# Shaping a nanobody against a hemerythrin-like protein

An arginine projects from a helix of the target, a hemerythrin-like domain-containing protein from Sphingobium, and hydrogen-bonds to the backbone of a nanobody's CDR3 loop. Around it lies a helical surface where leucines and isoleucines are bordered by charged side chains.

Target sequence: MTEYLDVQHREMLDLARAILEVVEDFPARSSDKLNRARLALSRTVTAHCKAEAALLEQCSEQIKPEIMRRYHDELLAWRHDLIACNTDWPPERVWDEPAAFKAAFRKIVDALQARILWERIAIYPIILHKAA

Starting nanobody: QVQLVETGGGLVQAGGSLRLSCAASGNSISGFAVGWYRQAPGKQRELVAAINDLGTTAYADSVQGRFTISRDNAKNAVYLQMNSLTPEDTAVYFCNAEDWSLTSSPTPYDYWGQGTQVTVSS

The two are predicted to dock like this:
Amino acid sequence: MTEYLDVQHREMLDLARAILEVVEDFPARSSDKLNRARLALSRTVTAHCKAEAALLEQCSEQIKPEIMRRYHDELLAWRHDLIACNTDWPPERVWDEPAAFKAAFRKIVDALQARILWERIAIYPIILHKAA
Amino acid sequence: QVQLVETGGGLVQAGGSLRLSCAASGNSISGFAVGWYRQAPGKQRELVAAINDLGTTAYADSVQGRFTISRDNAKNAVYLQMNSLTPEDTAVYFCNAEDWSLTSSPTPYDYWGQGTQVTVSS
């Protein structure tokens, strides 16, 4: 049941890596490649959130209110930060300040990695128990 | 290619402690997220402790405060300190490593050890 959620996690990390690789690819500076990689990450995040939320709705009575509050609050905050990073860093600015972009984006990725760990330990057992 | 070997399991009385080791060979696991799973007879495998490549840890409610996961990248190993053990902790414990590195072509698969038995007697 959760195997495709794990695939989505790996896809998100792969796409984060792809964004960093585009910025490292001198002298290409391809705004098109950067925009496509950003869009792919956003699409995968949306698909993951939808898939996970649908599974959680099927077992919502089994989840402590505090866990559900943390689930929603932290996910919303992280998604907002990703959107803000994309908005604040149009390709022209990325090419002008690539080190500053990488630092800002790395914070987004670090928070994603912490979120993935939390999802797997706190959320997946509830989903797996229901699906069994 | 990464091979994982768990050690440190055994028989212990309730209230006792054990320290599990997950030693990796073949490649460095410094960029990997590592989890300790356990499986008791007739139950589904459950993740009880995890540590990501940045050192952030997470624990299942059933072991919070009793288990501590840590990593030593110089030794290419991850550890699980298990304190205040109860018979409900009896299971085969497996380590799992998944490549989360951002700087190289990561392997698309995770790796599992063969497991180590932990038995807690009352």

Residues are numbered sequentially along each chain, without an antibody scheme, which makes that arginine R17. Structures and outcomes alike are computed rather than measured, so every verdict on binding is a prediction from a modeled interface. Each design makes one or more swaps in the template, the best sequence so far, which is initially the starting nanobody.

## 1. T56R/E98Y/S101H

Binder T56 grazes target A114 and L117, E98 forms salt bridges with target R10 and R120, and S101 makes a backbone hydrogen bond to target R17. Predicted binding by this variant trails that of the template by a wide margin. No reliable pose emerges, but removing a negative charge from between arginines is a plausible cause. The swaps are dropped.

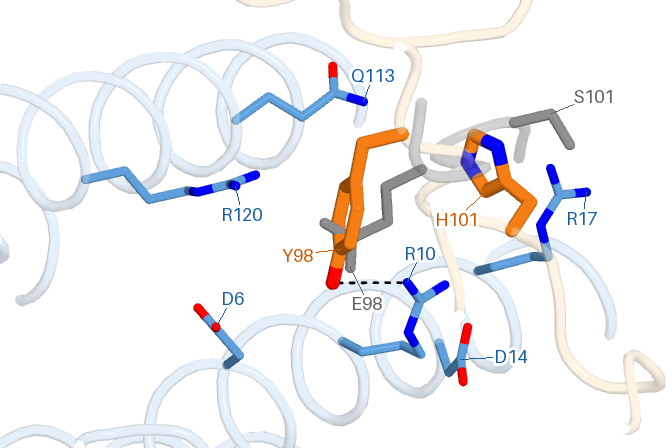
E98Y and S101H near target R10, R17 and R120, with old side chains gray, new ones orange and target residues blue. In every panel, a dashed line is a polar contact in that particular model; the text follows the consensus of the predictions, so the two can differ.

## 2. I51F/L102Y/D110N

Binder I51 brushes target L117, and L102 rests against target L20, R106 and V109. The binder's D110 pairs with target R10. Should the binder carry these swaps, its affinity is expected to fall steeply, so the template stands. The new contacts are uncertain: tyrosine may crowd the leucine's site, while neutral asparagine cannot keep a salt bridge.

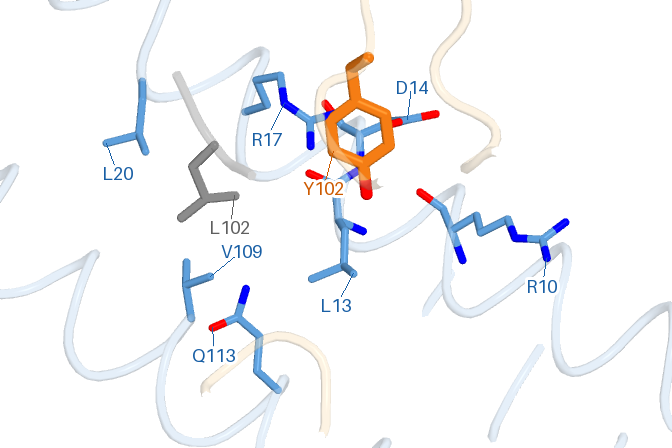
L102Y, laid onto the template's pose, near target L13, L20 and V109.

## 3. N52Y/L102G/P106Y

Binder N52 lies against target L117, L102 covers the patch around target L20, and P106 leans on target R17. In this variant, modeled recognition of the target is far poorer than in the template, which is retained. No dependable pose is found. Glycine removes a nonpolar side chain and, together with the loss of proline, may loosen CDR3.

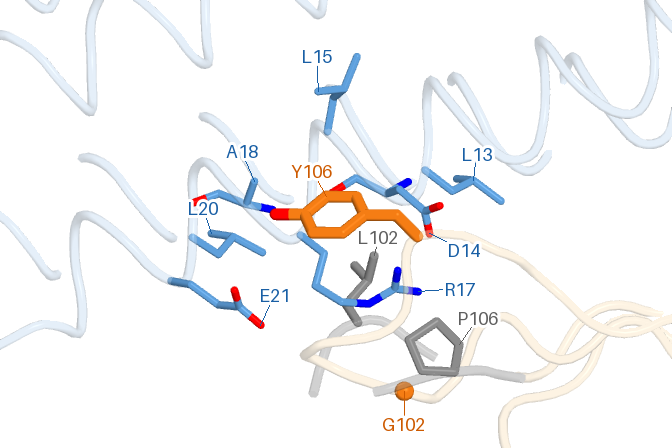
L102G and P106Y, superimposed on the template, beside target L13, R17 and L20.

## 4. L54R/L102I/T103V

Binder L54 contacts target D110, L102 meets target L20 and V109, and T103 skims target R17. Predicted recognition is much poorer, and the swaps are discarded. There are no trustworthy contacts to explain why. Isoleucine branches closer to the backbone than leucine and may fit badly, but either accompanying swap could be responsible.

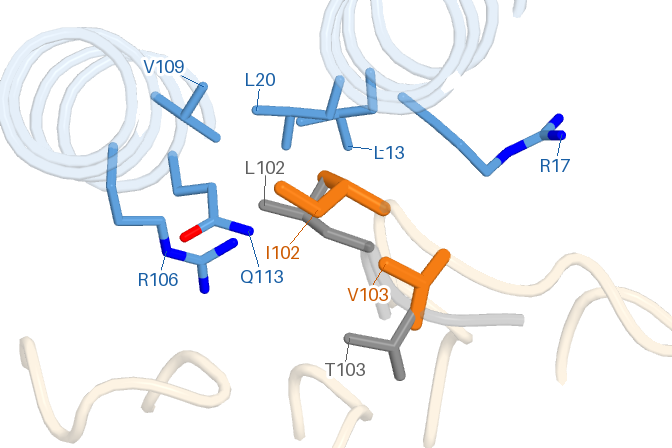
L102I and T103V near target R17, L20 and V109.

## 5. W100D/L102F/P108T

Binder W100 lies across target L13, Q113 and I116, with a backbone hydrogen bond to Q113. L102 occupies the adjoining patch, and P108 lightly meets target R10. Should these swaps be adopted, the target is predicted to be held far more weakly, so the template stays. The pose is unresolved, but a small, charged aspartate seems ill suited to the largely nonpolar surface beneath tryptophan.

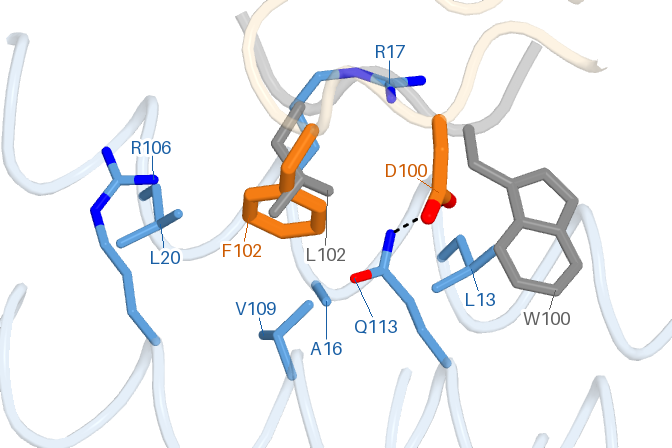
W100D and L102F among target L13, L20, V109 and Q113.

## 6. A33S

Binder A33, in CDR1, has no persistent contact with the target. If the binder is given A33S, it is expected to bind worse, and the template keeps alanine. The variant has no reliable pose, and contacts do not explain the loss. An indirect effect on neighboring loops is possible.

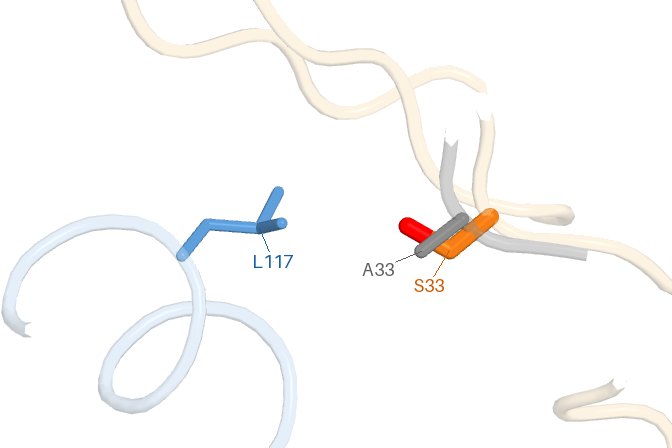
A33S shown with target L117.

## 7. E98W

Binder E98 bridges target R10 and R120 and also lies against R10. Computed binding by the E98W variant falls far short of the template's, and glutamate stays. Although the tryptophan cannot be placed with confidence, this lone swap isolates the position. It suggests that a large aromatic surface is no substitute for a compact acid between these arginines.

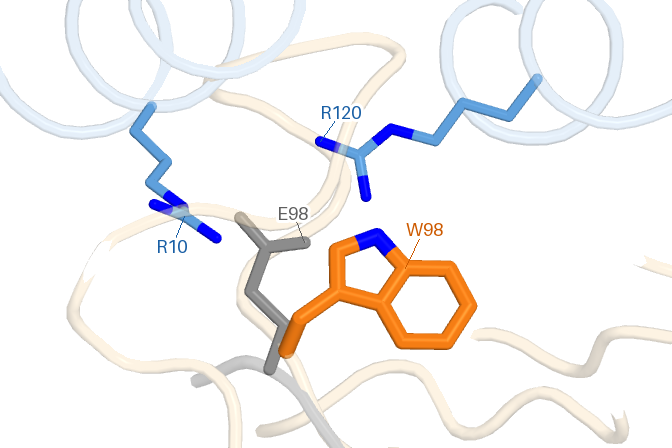
E98W, laid onto the template's pose, with target R10 and R120.

## 8. T56V/A58W/W100F

Binder T56 brushes target A114 and L117, A58 sits against target L117 and I121, and W100 covers target L13, Q113 and I116. With these swaps, predicted affinity drops sharply, leaving the template unchanged. No clear pose results. Tryptophan may be too bulky at binder position 58, while phenylalanine may cover too little at 100.

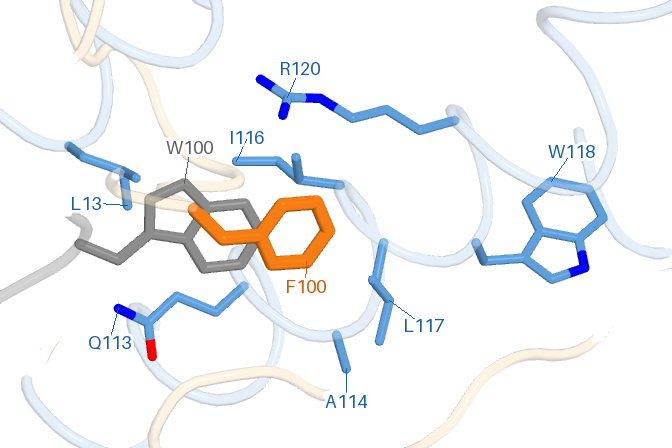
W100F, superimposed on the template, near target L13, Q113 and I116.

## 9. T57K/W100F/P108R

Binder T57 and P108 only graze target L117 and R10, respectively, whereas W100 presses on the surface around target Q113. Modeled recognition is poorer than in the template, which remains. The new contacts are unknown. The smaller ring may lose packing, and added positive charge may be unwelcome on this arginine-rich face.

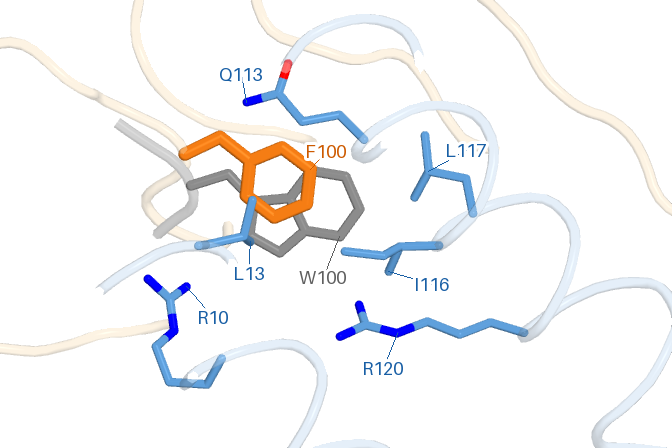
W100F with target L13, Q113, I116 and L117.

## 10. A50K/L102E/S104E

Binder A50 contacts target L117, L102 rests on target L20, R106 and V109, and S104 makes a backbone hydrogen bond to target R17. Recognition is predicted to be much poorer, and nothing is carried forward. No settled pose is available, but both A50K and L102E put charge where nonpolar groups met, which is probably costly.

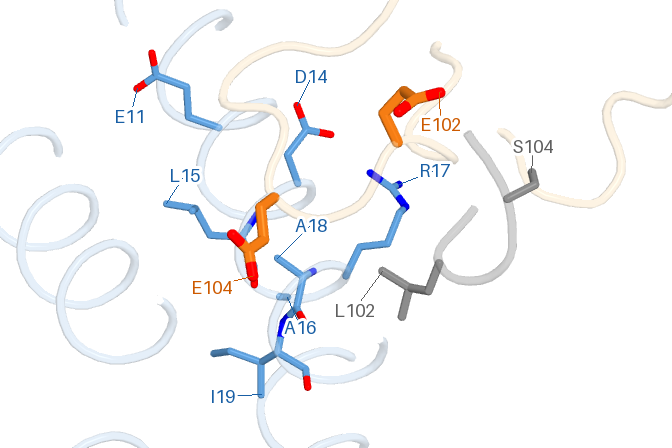
L102E and S104E, laid onto the template's pose, near target D14, A16 and R17.

## 11. L102A

Here only binder L102, the partner of target L20, R106 and V109, changes. Should L102A be adopted, the target is expected to be held far more weakly, so leucine stays. The variant's pose is uncertain, but alanine is also nonpolar, which suggests that this position needs leucine's reach as well as its hydrophobicity.

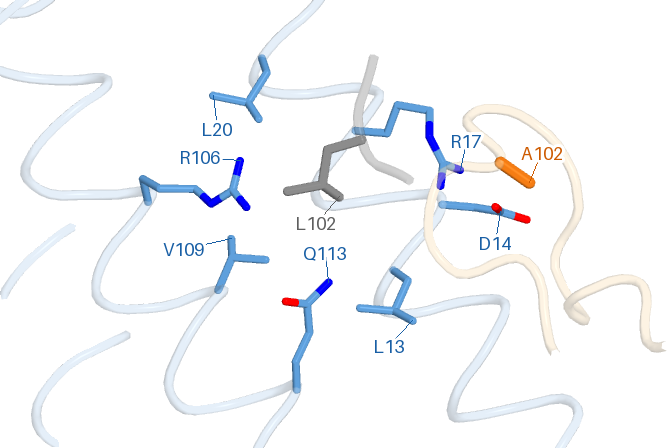
L102A, superimposed on the template, with target L20, R106 and V109.

## 12. D53Y/W100M/T103D

Binder D53 and T103 make glancing contact with target Q113 and R17, respectively, and W100 spans target L13, Q113 and I116. Given these swaps, the binder is predicted to bind worse, and the template holds. No firm pose shows why, though flexible methionine may replace the broad indole ring poorly.

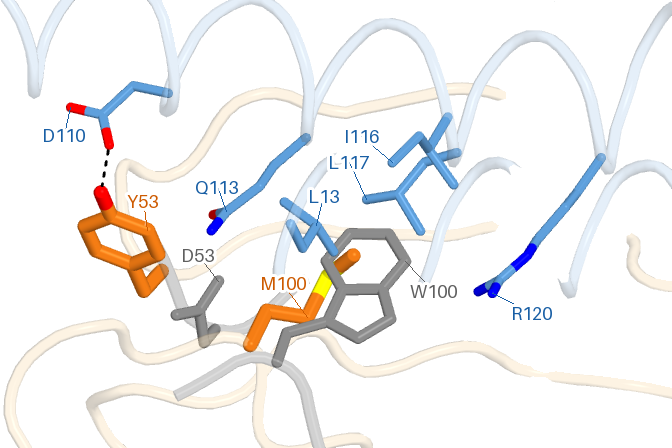
W100M and D53Y near target L13, D110, Q113 and I116.

## 13. N52D/Y59A/E98L

Binder N52 contacts target L117, Y59 skims target I121, and E98 pairs with target R10 and R120. Predicted binding lags far behind that of the template, and the swaps are dropped. The new contacts cannot be assigned. Losing the acid at binder position 98 would fit design 7, although the other swaps may contribute.

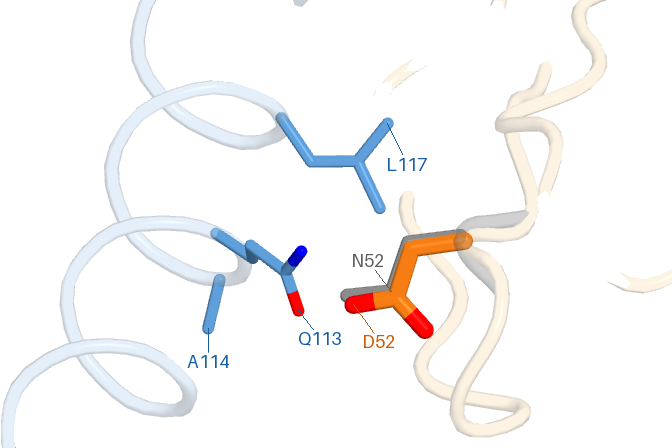
N52D, laid onto the template's pose, beside target Q113, A114 and L117.

## 14. A58E

The methyl group of binder A58 sits against target L117 and I121. Should the binder carry A58E, its affinity is expected to fall, so alanine is kept. No convincing pose emerges, but a longer, charged side chain probably suits these hydrophobic neighbors less well.

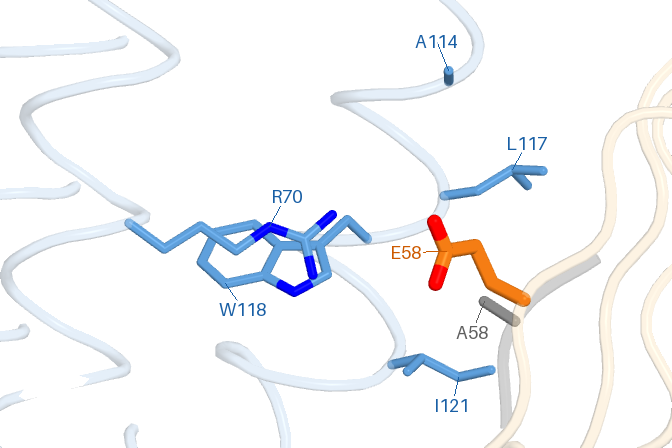
A58E with target R70, L117, W118 and I121.

## 15. D53H

Binder D53, in CDR2, only brushes target Q113. In the D53H variant, predicted recognition of the target is improved over the template. Histidine lies against Q113 and hydrogen-bonds to it, so its polar ring appears to engage the glutamine more fully than aspartate does. This design becomes the template.

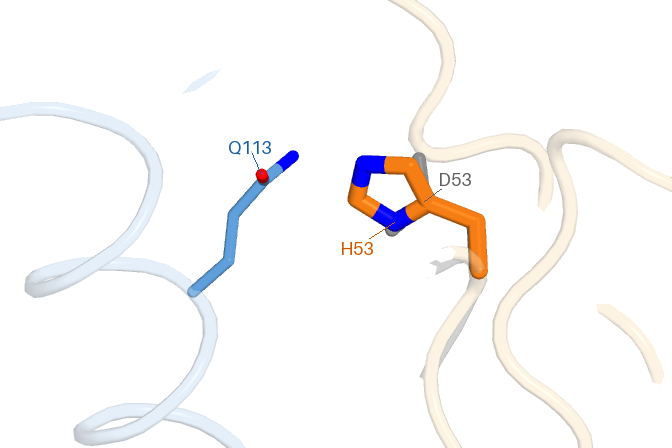
D53H beside target Q113.

## 16. A33S/L54Y/T57P

Binder A33 has no lasting target contact, L54 rests on target D110, and T57 grazes target L117. Modeled recognition is better, and these swaps join D53H in the template.

Y54 keeps the packing against target D110 and adds a hydrogen bond, while S33 and P57 make no steady contact. Elsewhere, binder Q44 now meets target L128, and S105 hydrogen-bonds to target R17. Binder A58 eases off target I121, and D61 loses a salt bridge to target K64. The tyrosine hydroxyl is an attractive explanation, and proline may stiffen CDR2, but neither effect is isolated. Since A33S alone was unfavorable in the starting sequence, it may be only a passenger.

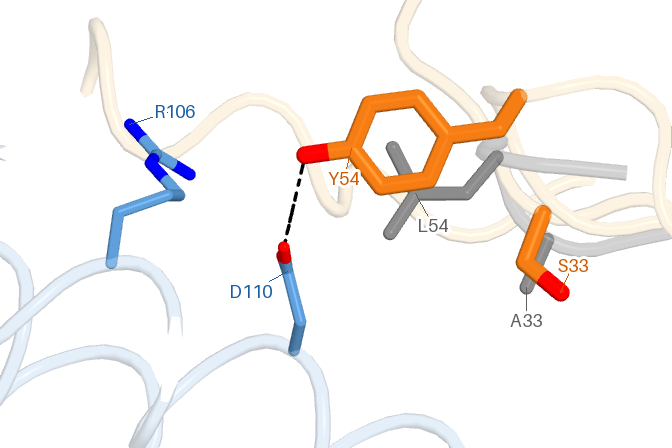
L54Y and A33S with target R106 and D110.

## 17. L102F/T103W/S105G

In the current template, binder L102 nestles among target L13, R17, L20 and V109. Binder T103 brushes target R17, and S105 hydrogen-bonds to it. With these swaps, the target is predicted to be held much more weakly, so they are discarded. The pose is unresolved. The aromatic rings may crowd the site, and glycine lacks serine's hydroxyl.

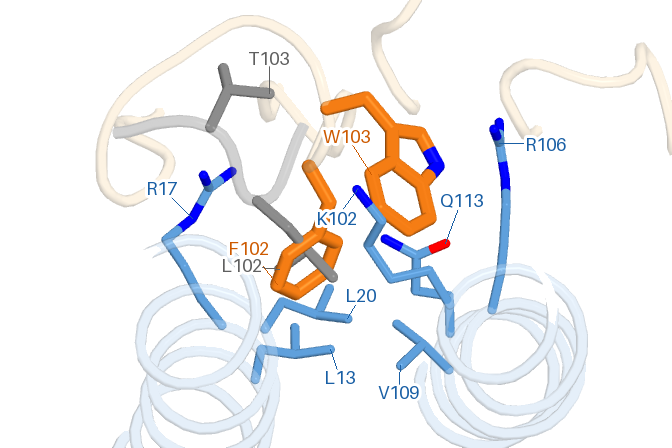
L102F and T103W near target L13, R17, L20 and V109.

## 18. S33A/Y54L/A58E

Binder S33 has no stable contact, Y54 packs and hydrogen-bonds with target D110, and A58 lightly touches target I121. If given these swaps, the binder is expected to bind worse, and the template is retained.

L54 still meets target D110 but loses the hydrogen bond. E58 forms a salt bridge with target R70 and lies against target L117, W118 and I121. Binder H53 gains a hydrogen bond to target Q113 and D61 pairs again with target K64, while Q44 leaves target L128. The new polar contacts apparently fail to offset the lost ones or the cost of placing charge against nonpolar residues, though the swaps cannot be separated.

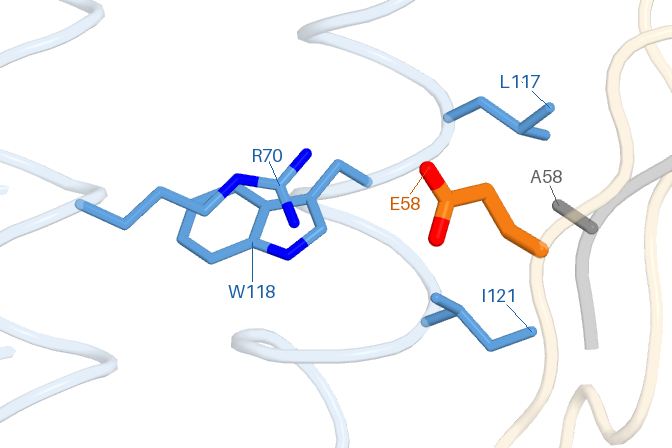
A58E among target R70, L117, W118 and I121.

## What the target wants from a binder

The best sequence overall is design 16, which carries A33S/D53H/L54Y/T57P. It is predicted to bind far better than the starting nanobody, with moderate confidence in its modeled interface.

Final nanobody: QVQLVETGGGLVQAGGSLRLSCAASGNSISGFSVGWYRQAPGKQRELVAAINHYGTPAYADSVQGRFTISRDNAKNAVYLQMNSLTPEDTAVYFCNAEDWSLTSSPTPYDYWGQGTQVTVSS

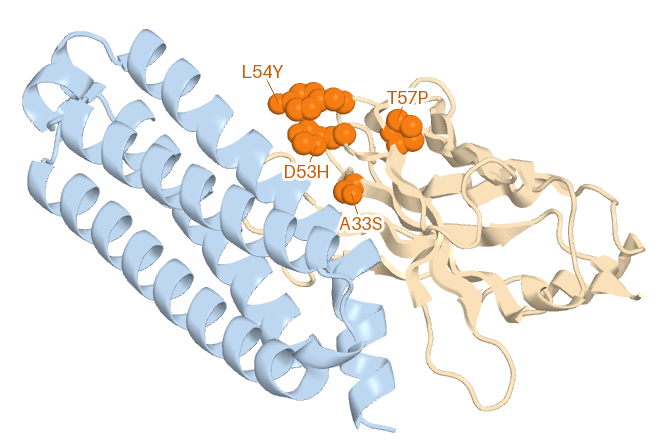
The final complex, with the target pale blue, the binder pale orange and side chains that differ from the start as orange spheres.

The predictions favor an interface carried by CDR3. Binder position 98 suits an acid that pairs with target R10 and R120, and position 102 suits leucine against target L13, R17, L20 and V109. Single swaps support both choices. Tryptophan appears preferred at 100, over target L13, Q113 and L117, although it is only replaced alongside other swaps. Binder S104 and S105 supply hydrogen bonds to target R17.

In CDR2, the predictions favor polar rings facing polar target residues. Tyrosine at 54 hydrogen-bonds to target D110, and histidine is preferred to aspartate at 53, though its bond to target Q113 does not persist in the final model. Small nonpolar residues at binder positions 50 and 58, together with framework L47, suit the strip around target L117 and I121.

The changes to avoid, as modeled, are removing the acid at 98, shrinking or enlarging the leucine at 102, and placing charge against the hydrophobic patches, even where a new salt bridge is within reach.